# Design review: a minibinder for an archaeal histone deacetylase domain

The target is a histone deacetylase domain-containing protein from a Methanosarcinales archaeon.

Target sequence: MHTQEMGTLDVHSEWKDVKVLNPMAGNNKDYIKEIENYIHDIRYVDIVGVSAGFDSYKKDMGKKLTTFDFYLIGRLIKKFTKRMGHGRRFAILEGGYYLPDLGKNVLAFCQGFE

Starting binder: MSKENLDKILKAVAKEQKSEAYIIFVIDSRENAKELEDLLRENGYKAKVVDLDGEDKLSEEEIRKIIIEARKNGEIVIFVDEKN

Here is the predicted structure of the unmutated complex.
Amino acid sequence: MHTQEMGTLDVHSEWKDVKVLNPMAGNNKDYIKEIENYIHDIRYVDIVGVSAGFDSYKKDMGKKLTTFDFYLIGRLIKKFTKRMGHGRRFAILEGGYYLPDLGKNVLAFCQGFE
Amino acid sequence: MSKENLDKILKAVAKEQKSEAYIIFVIDSRENAKELEDLLRENGYKAKVVDLDGEDKLSEEEIRKIIIEARKNGEIVIFVDEKN
Repeated sequence: MHTQEMGTLDVHSEWKDVKVLNPMAGNNKDYIKEIENYIHDIRYVDIVGVSAGFDSYKKDMGKKLTTFDFYLIGRLIKKFTKRMGHGRRFAILEGGYYLPDLGKNVLAFCQGFE
Repeated sequence: MSKENLDKILKAVAKEQKSEAYIIFVIDSRENAKELEDLLRENGYKAKVVDLDGEDKLSEEEIRKIIIEARKNGEIVIFVDEKN
């Protein structure tokens, strides 16, 4: 089973050019900075898609983000698409586990992203 | 979630180029989908569970219509596809 962290999207056929980011930083601040740096110099994209699996790593990567970081990431994508002049964004959120703590992270992302 | 159903969802979303956020959940357990629906509703969201692994498979166009109607109603869609 392939697992993915936030910010990864693999979309084709309906769009001209696809830019893909799969953040690899090992801590939350560097993870968010990696996203910020990637989108900083992008002049224009028609739409942003987020494909994320919450708690997809059992040991290491799925626990590096705080609940507030999920809010920040959602907010960051919203702000980026608004800067593009349109606000077009979607999220496909995958999850096999919806424990109480995971639910708070999902809600935080939704609040930032909406 | 099967790759086939995920591809249908992505193509449907691509044809819906609205200027606002579009949140979709794809879940492989009906029990977890119900828990998520309840959680979202407890926190002020409208949410709807849609089963994609039923006897009659949904086409891309049928999925698109579900998404359009959900957006009209302000609902977050939770697609369920149990792979067993």

All structures and binding outcomes here are computational predictions, and none has been measured.

## Round 1: K15I, I24F

This pair is predicted to impair binding. Binder I24, in the first strand, makes backbone hydrogen bonds to target A91 and L93. F24 rests against target F90 but loses the L93 bond, and the pose shifts, suggesting that the ring disturbs strand pairing. Position 15, in the first helix, goes from grazing target E14 to having no steady partner.

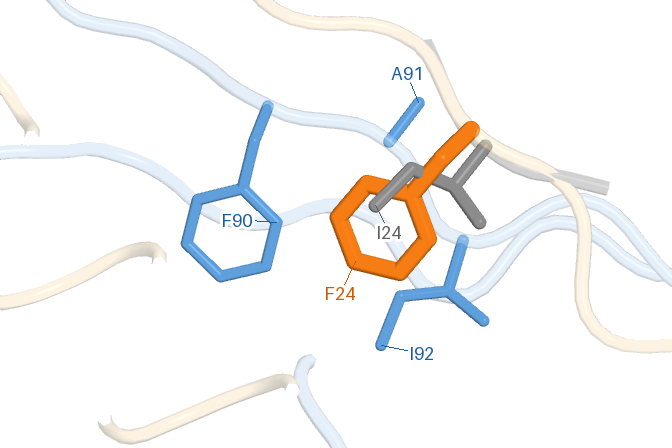
I24F near target F90, A91 and I92, with the old side chain gray, the new one orange and target residues blue. Here and below, any dashes link polar atoms that lie close in one sampled model; a bond that most other predictions lack is treated as absent in the text.

## Round 2: D7E, I24V

The calculation disfavors these mutations. V24 keeps the strand bonds and adds contact with target I92. In the first helix, D7 has no steady partner, whereas the longer E7 approaches target E14, so charge repulsion may contribute.

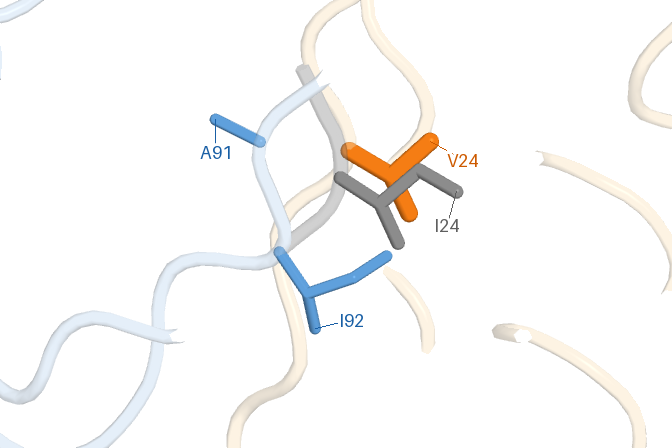
I24V beside target A91 and I92.

## Round 3: K11R, F25K, L36Q

Together these are predicted to improve binding greatly, and they form the new baseline. R11 reaches target F90, where K11 had no steady contact. On the strand, K25 still lies against target L93 but gives up the phenylalanine's contact with target V106. In the second helix, position 36 moves from brushing target V106 to resting on target L102.

The pose shifts, bringing binder D7 and L10 onto target F90 and binder K3 into a salt bridge with target E94. This reseating of the first helix may explain the gain, though no single mutation can be credited.

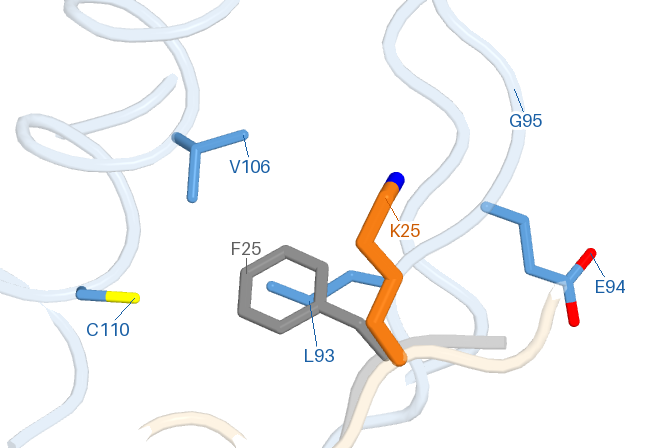
F25K among target L93, E94, G95, V106 and C110.

## Round 4: D7T, Y22Q

The predicted effect is positive, and both mutations join the baseline. T7 keeps the contact with target F90, and removing a charge beside that ring plausibly helps. Q22 preserves the tyrosine's backbone bonds to target R89 and A91. Elsewhere, binder N43 regains target L107 while binder V26 leaves target I92, so the contacts offer no clear explanation.

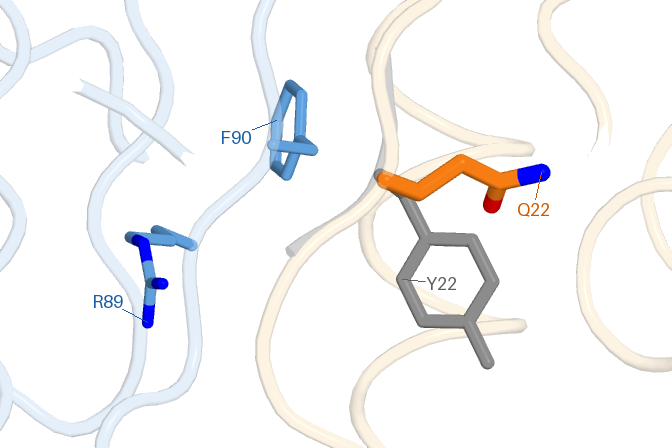
Y22Q alongside target R89 and F90.

## Round 5: L10E, K15E, E20Y, K25G

This set is predicted to be severely damaging. Binder E20, in the loop before the first strand, forms salt bridges with target K82 and R89. Y20 cannot, and leans on target I47 instead. E10 largely abandons the leucine's hydrophobic contacts with target F90 and I92, E15 leaves target W15 and I47, and G25 scarcely reaches target L93. The pose shifts, and the cost cannot be divided among these losses.

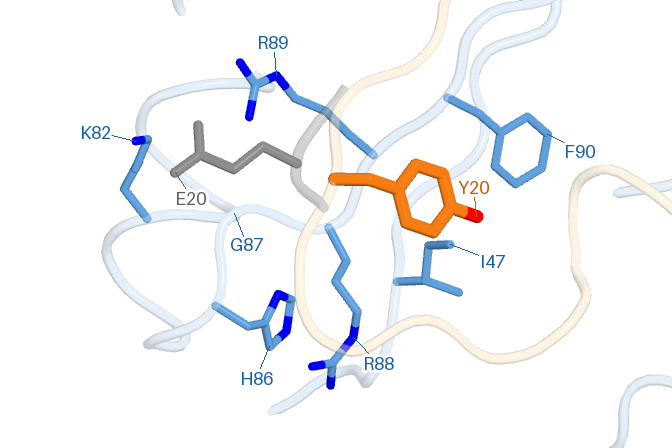
E20Y with target I47, K82 and the stretch from H86 to F90.

## Round 6: K3L, K8F, S19K, Q36E

The calculation strongly disfavors this combination. Near the binder's N-terminus, L3 trades the lysine's hydrogen bond to target S51 and salt bridge to target E94 for contact with target I92. F8 newly meets target W15, while positions 19 and 36 remain largely unengaged. The added hydrophobic contacts apparently fail to make up for the lost polar anchor.

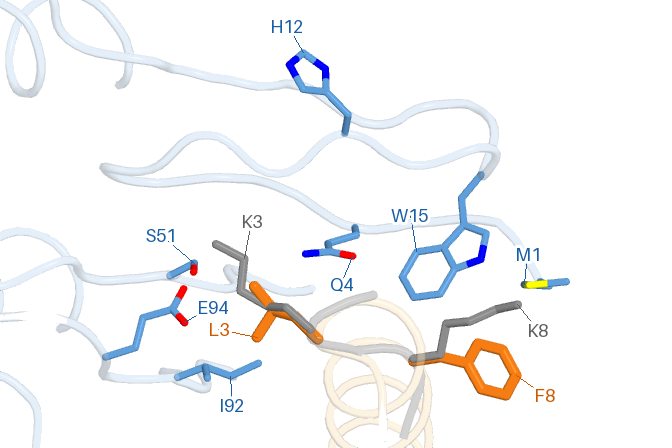
K3L and K8F with target H12, W15, S51, I92 and E94.

## Round 7: K3P, K15T, E20P

A large negative effect is predicted. P3 loses hold of target S51 and E94, and T15 leaves target W15 and I47. P20 keeps the backbone bond to target R89 and the contact with target G87, but has no charge to pair with target K82 or R89. Backbone contact alone seems insufficient here.

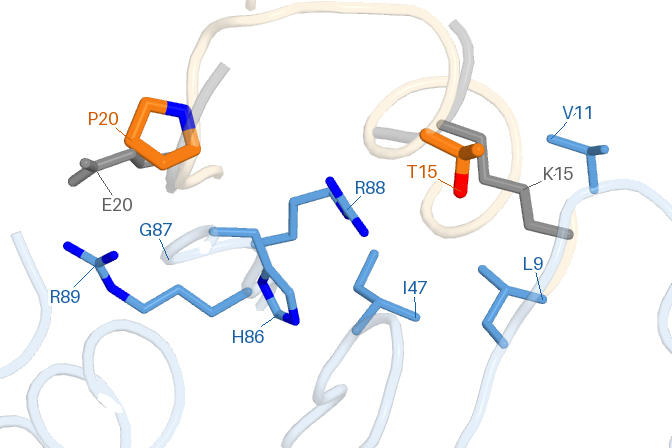
E20P and K15T near target I47, H86, G87, R88 and R89.

## Round 8: R11K, E20K, Q36L

These mutations are predicted to impair binding sharply. K20 puts a positive charge where glutamate paired with the basic target residues K82 and R89, and it hardly reaches R89. That reversal is a likely cause. K11 stays on target F90 and swaps the arginine's hydrogen bond to target H12 for a salt bridge to target D10, while L36 settles on target V106.

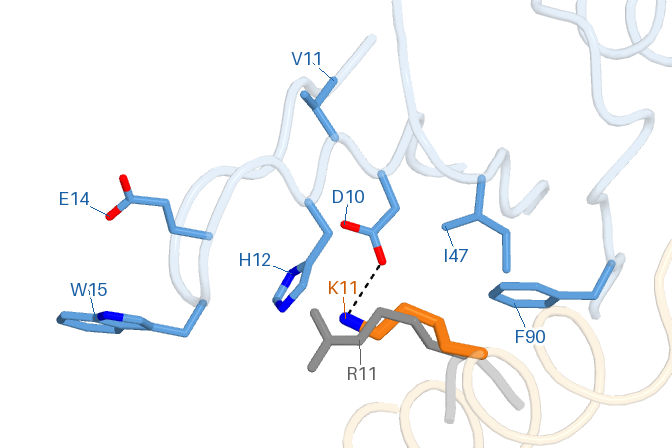
R11K near target D10, H12, I47 and F90.

## Round 9: L6E, K15R, E20Q

The predicted effect is strongly negative. Q20 resembles glutamate in size but is neutral, and the salt bridges vanish, suggesting that charge matters here. E6 replaces a leucine that lay on target I92 and brings an acid near target E94, which also loses its bridge to binder K3. R15 exchanges target W15 and I47 for a salt bridge with target E14.

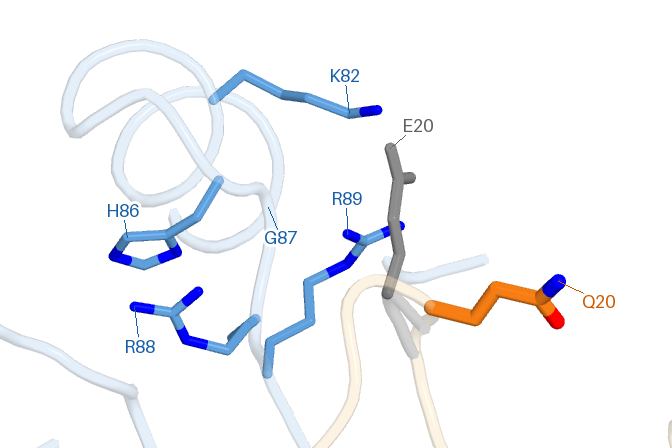
E20Q near target K82, H86, G87, R88 and R89.

## Round 10: T7E, Y45F

This pair is disfavored by the calculation. E7 keeps target F90 and adds target I92, but places a charge against hydrophobic side chains. In a binder loop, F45 retains target L107 and C110 and gains V106, while losing the tyrosine's hydrogen bond and packing with target E114. Either change could be responsible.

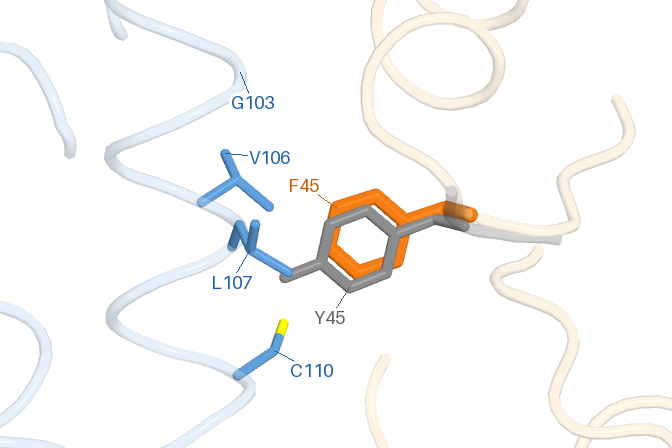
Y45F near target G103, V106, L107 and C110, with the old binder laid onto the new pose.

## Round 11: K3S, R11M, Q36F

The trio is predicted to be highly damaging. S3 is short and uncharged, and only grazes target E94 where lysine bridged to it. M11 lies against target L9, I47 and F90 but loses the hydrogen bond to target H12. F36 fills in against target L93 and V106. As in round 6, extra hydrophobic contact does not appear to offset lost polar bonds.

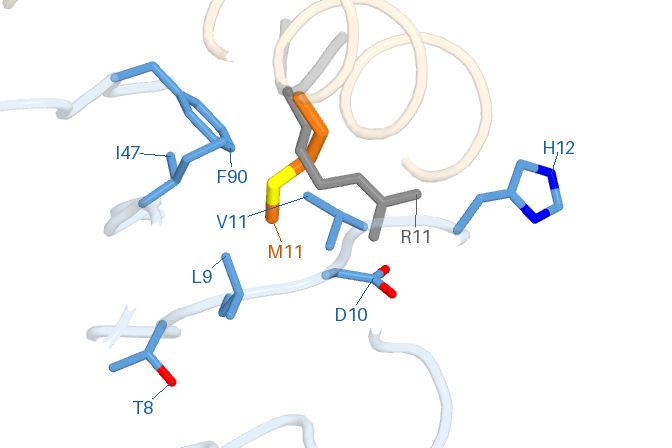
R11M among target L9, H12, I47 and F90.

## Round 12: A14K, E20K, I24G

The calculation heavily disfavors this set and finds no reliable bound arrangement, so new contacts cannot be described. On chemical grounds, K14 brings charge to a helix position facing target I47, K20 reverses the charge near target K82 and R89, and G24 may loosen the pairing strand.

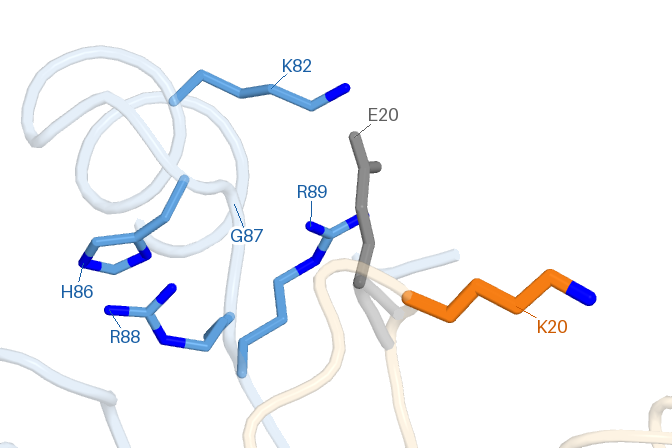
E20K with target K82, H86, G87, R88 and R89.

## Round 13: A14L, K25I, V26L, Y45F

This combination is predicted to be advantageous and becomes the baseline. L14 extends the alanine's contact with target I47 to F90. I25 stays on target L93 with a side chain well suited to a strand, and L26 adds target I92 while keeping its backbone bond to L93. F45 lacks the tyrosine's hydrogen bond but lies across target L107, C110, Q111 and E114.

Elsewhere, binder K15 gains a salt bridge to target D46, and binder Q36 bonds to the backbone of target G103. Fuller hydrophobic packing probably helps, although Y45F also appears in the disfavored round 10 and its own effect remains unresolved.

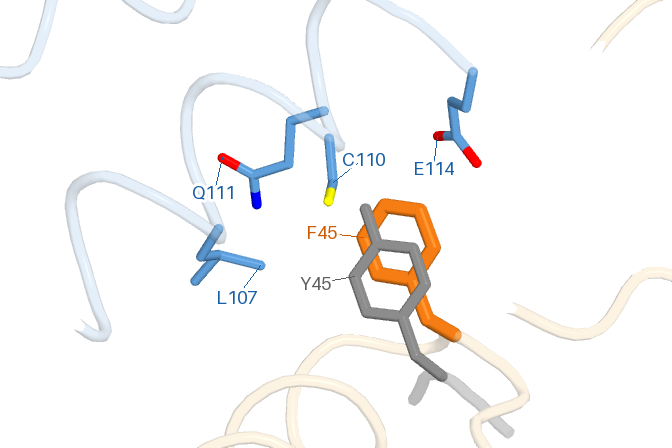
Y45F beside target L107, C110, Q111 and E114.

## Round 14: Q22F, I24G, L26R, Q36L

Binding is predicted to be greatly impaired. The strand's backbone bonds survive and F22 adds target F90 and I92, but R26 leaves target I92 for E94, and binder K3 loses target E94 and S51. The arginine may be displacing the lysine. L36 keeps target V106 but cannot hydrogen bond to target G103, and G24 may again make the strand too flexible.

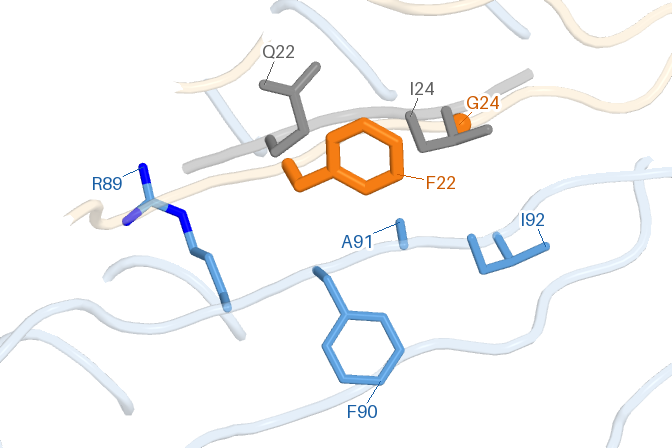
Q22F and I24G along target R89, F90, A91 and I92.

## Round 15: L10W, I23M, I24V, Q36S

The calculation comes out strongly against these mutations. W10 keeps target F90 and I92 and spreads to L9 and S51, possibly crowding out binder K3, which loses target S51 and E94. M23 holds target C110 and F113 but swaps L93 for E114. V24 preserves the strand bonds, while the short S36 loses the hydrogen bond to target G103.

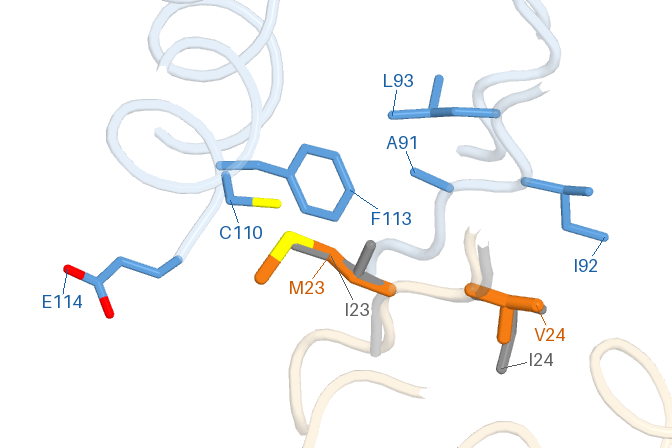
I23M and I24V near target A91, I92, L93, C110, F113 and E114.

## Round 16: N5S, K15F

This pair is predicted to be tolerated, with essentially no change, and the baseline stays. Binder position 5 has no steady partner as either residue. F15 replaces the salt bridge to target D46 with packing against target D46 and R88, suggesting that the bridge is replaceable.

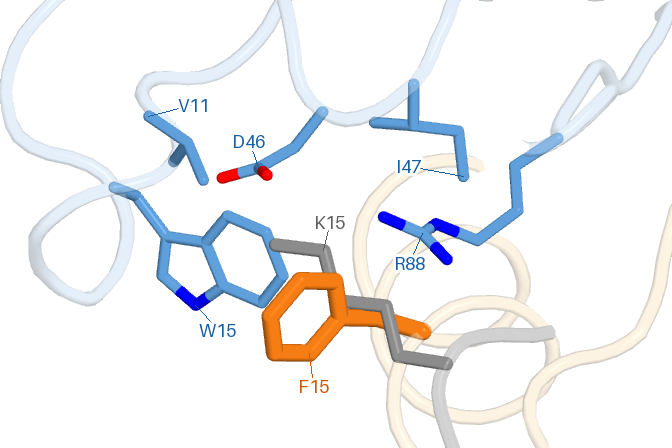
K15F near target W15, D46, I47 and R88.

## What the predictions favor

The best design comes from round 13 and carries D7T, K11R, A14L, Y22Q, F25I, V26L, L36Q and Y45F. Its interface is confidently modelled, and it is predicted to bind far better than the start.

Final binder: MSKENLTKILRAVLKEQKSEAQIIILIDSRENAKEQEDLLRENGFKAKVVDLDGEDKLSEEEIRKIIIEARKNGEIVIFVDEKN

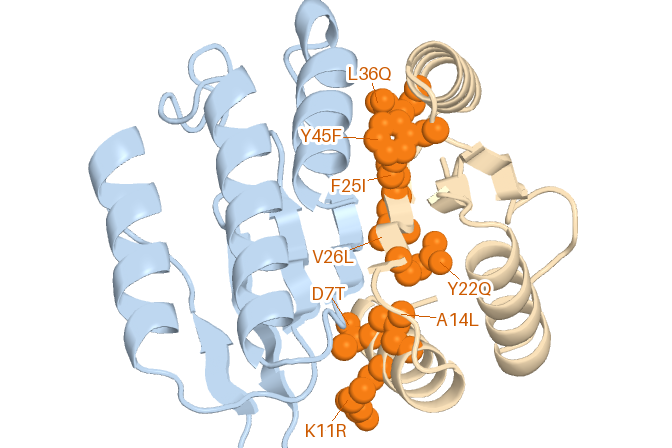
The final complex, with the target pale blue, the binder pale orange and side chains that differ from the start as orange spheres.

Every round changes several residues, so preferences at single positions are inferences. The predictions favor a binder strand, positions 20 to 26, whose backbone pairs with target R89, A91 and L93. Isoleucine suits binder positions 23 to 25, with leucine at 26. Every variant replacing I24 is disfavored, even when the backbone bonds persist.

Complementary charges flank this strand: binder E20 for target K82 and R89, and binder K3 for target E94 and S51. Every set that replaces either carries a large predicted penalty.

On one side, the binder's first helix covers target I47, F90 and I92, with leucines at 6, 10 and 14, a small neutral T7 and the long R11. Position 15 accepts lysine or phenylalanine. On the other side, binder L39, L40, N43, F45 and I76 meet the target helix around L107 and C110, while binder Q36 supplies a hydrogen bond to target G103.

The predictions argue against acids at binder positions 6, 7 and 10, glycine in the strand, and bulky or competing side chains near binder K3. Added hydrophobic contact is favored when the charged anchors stay intact.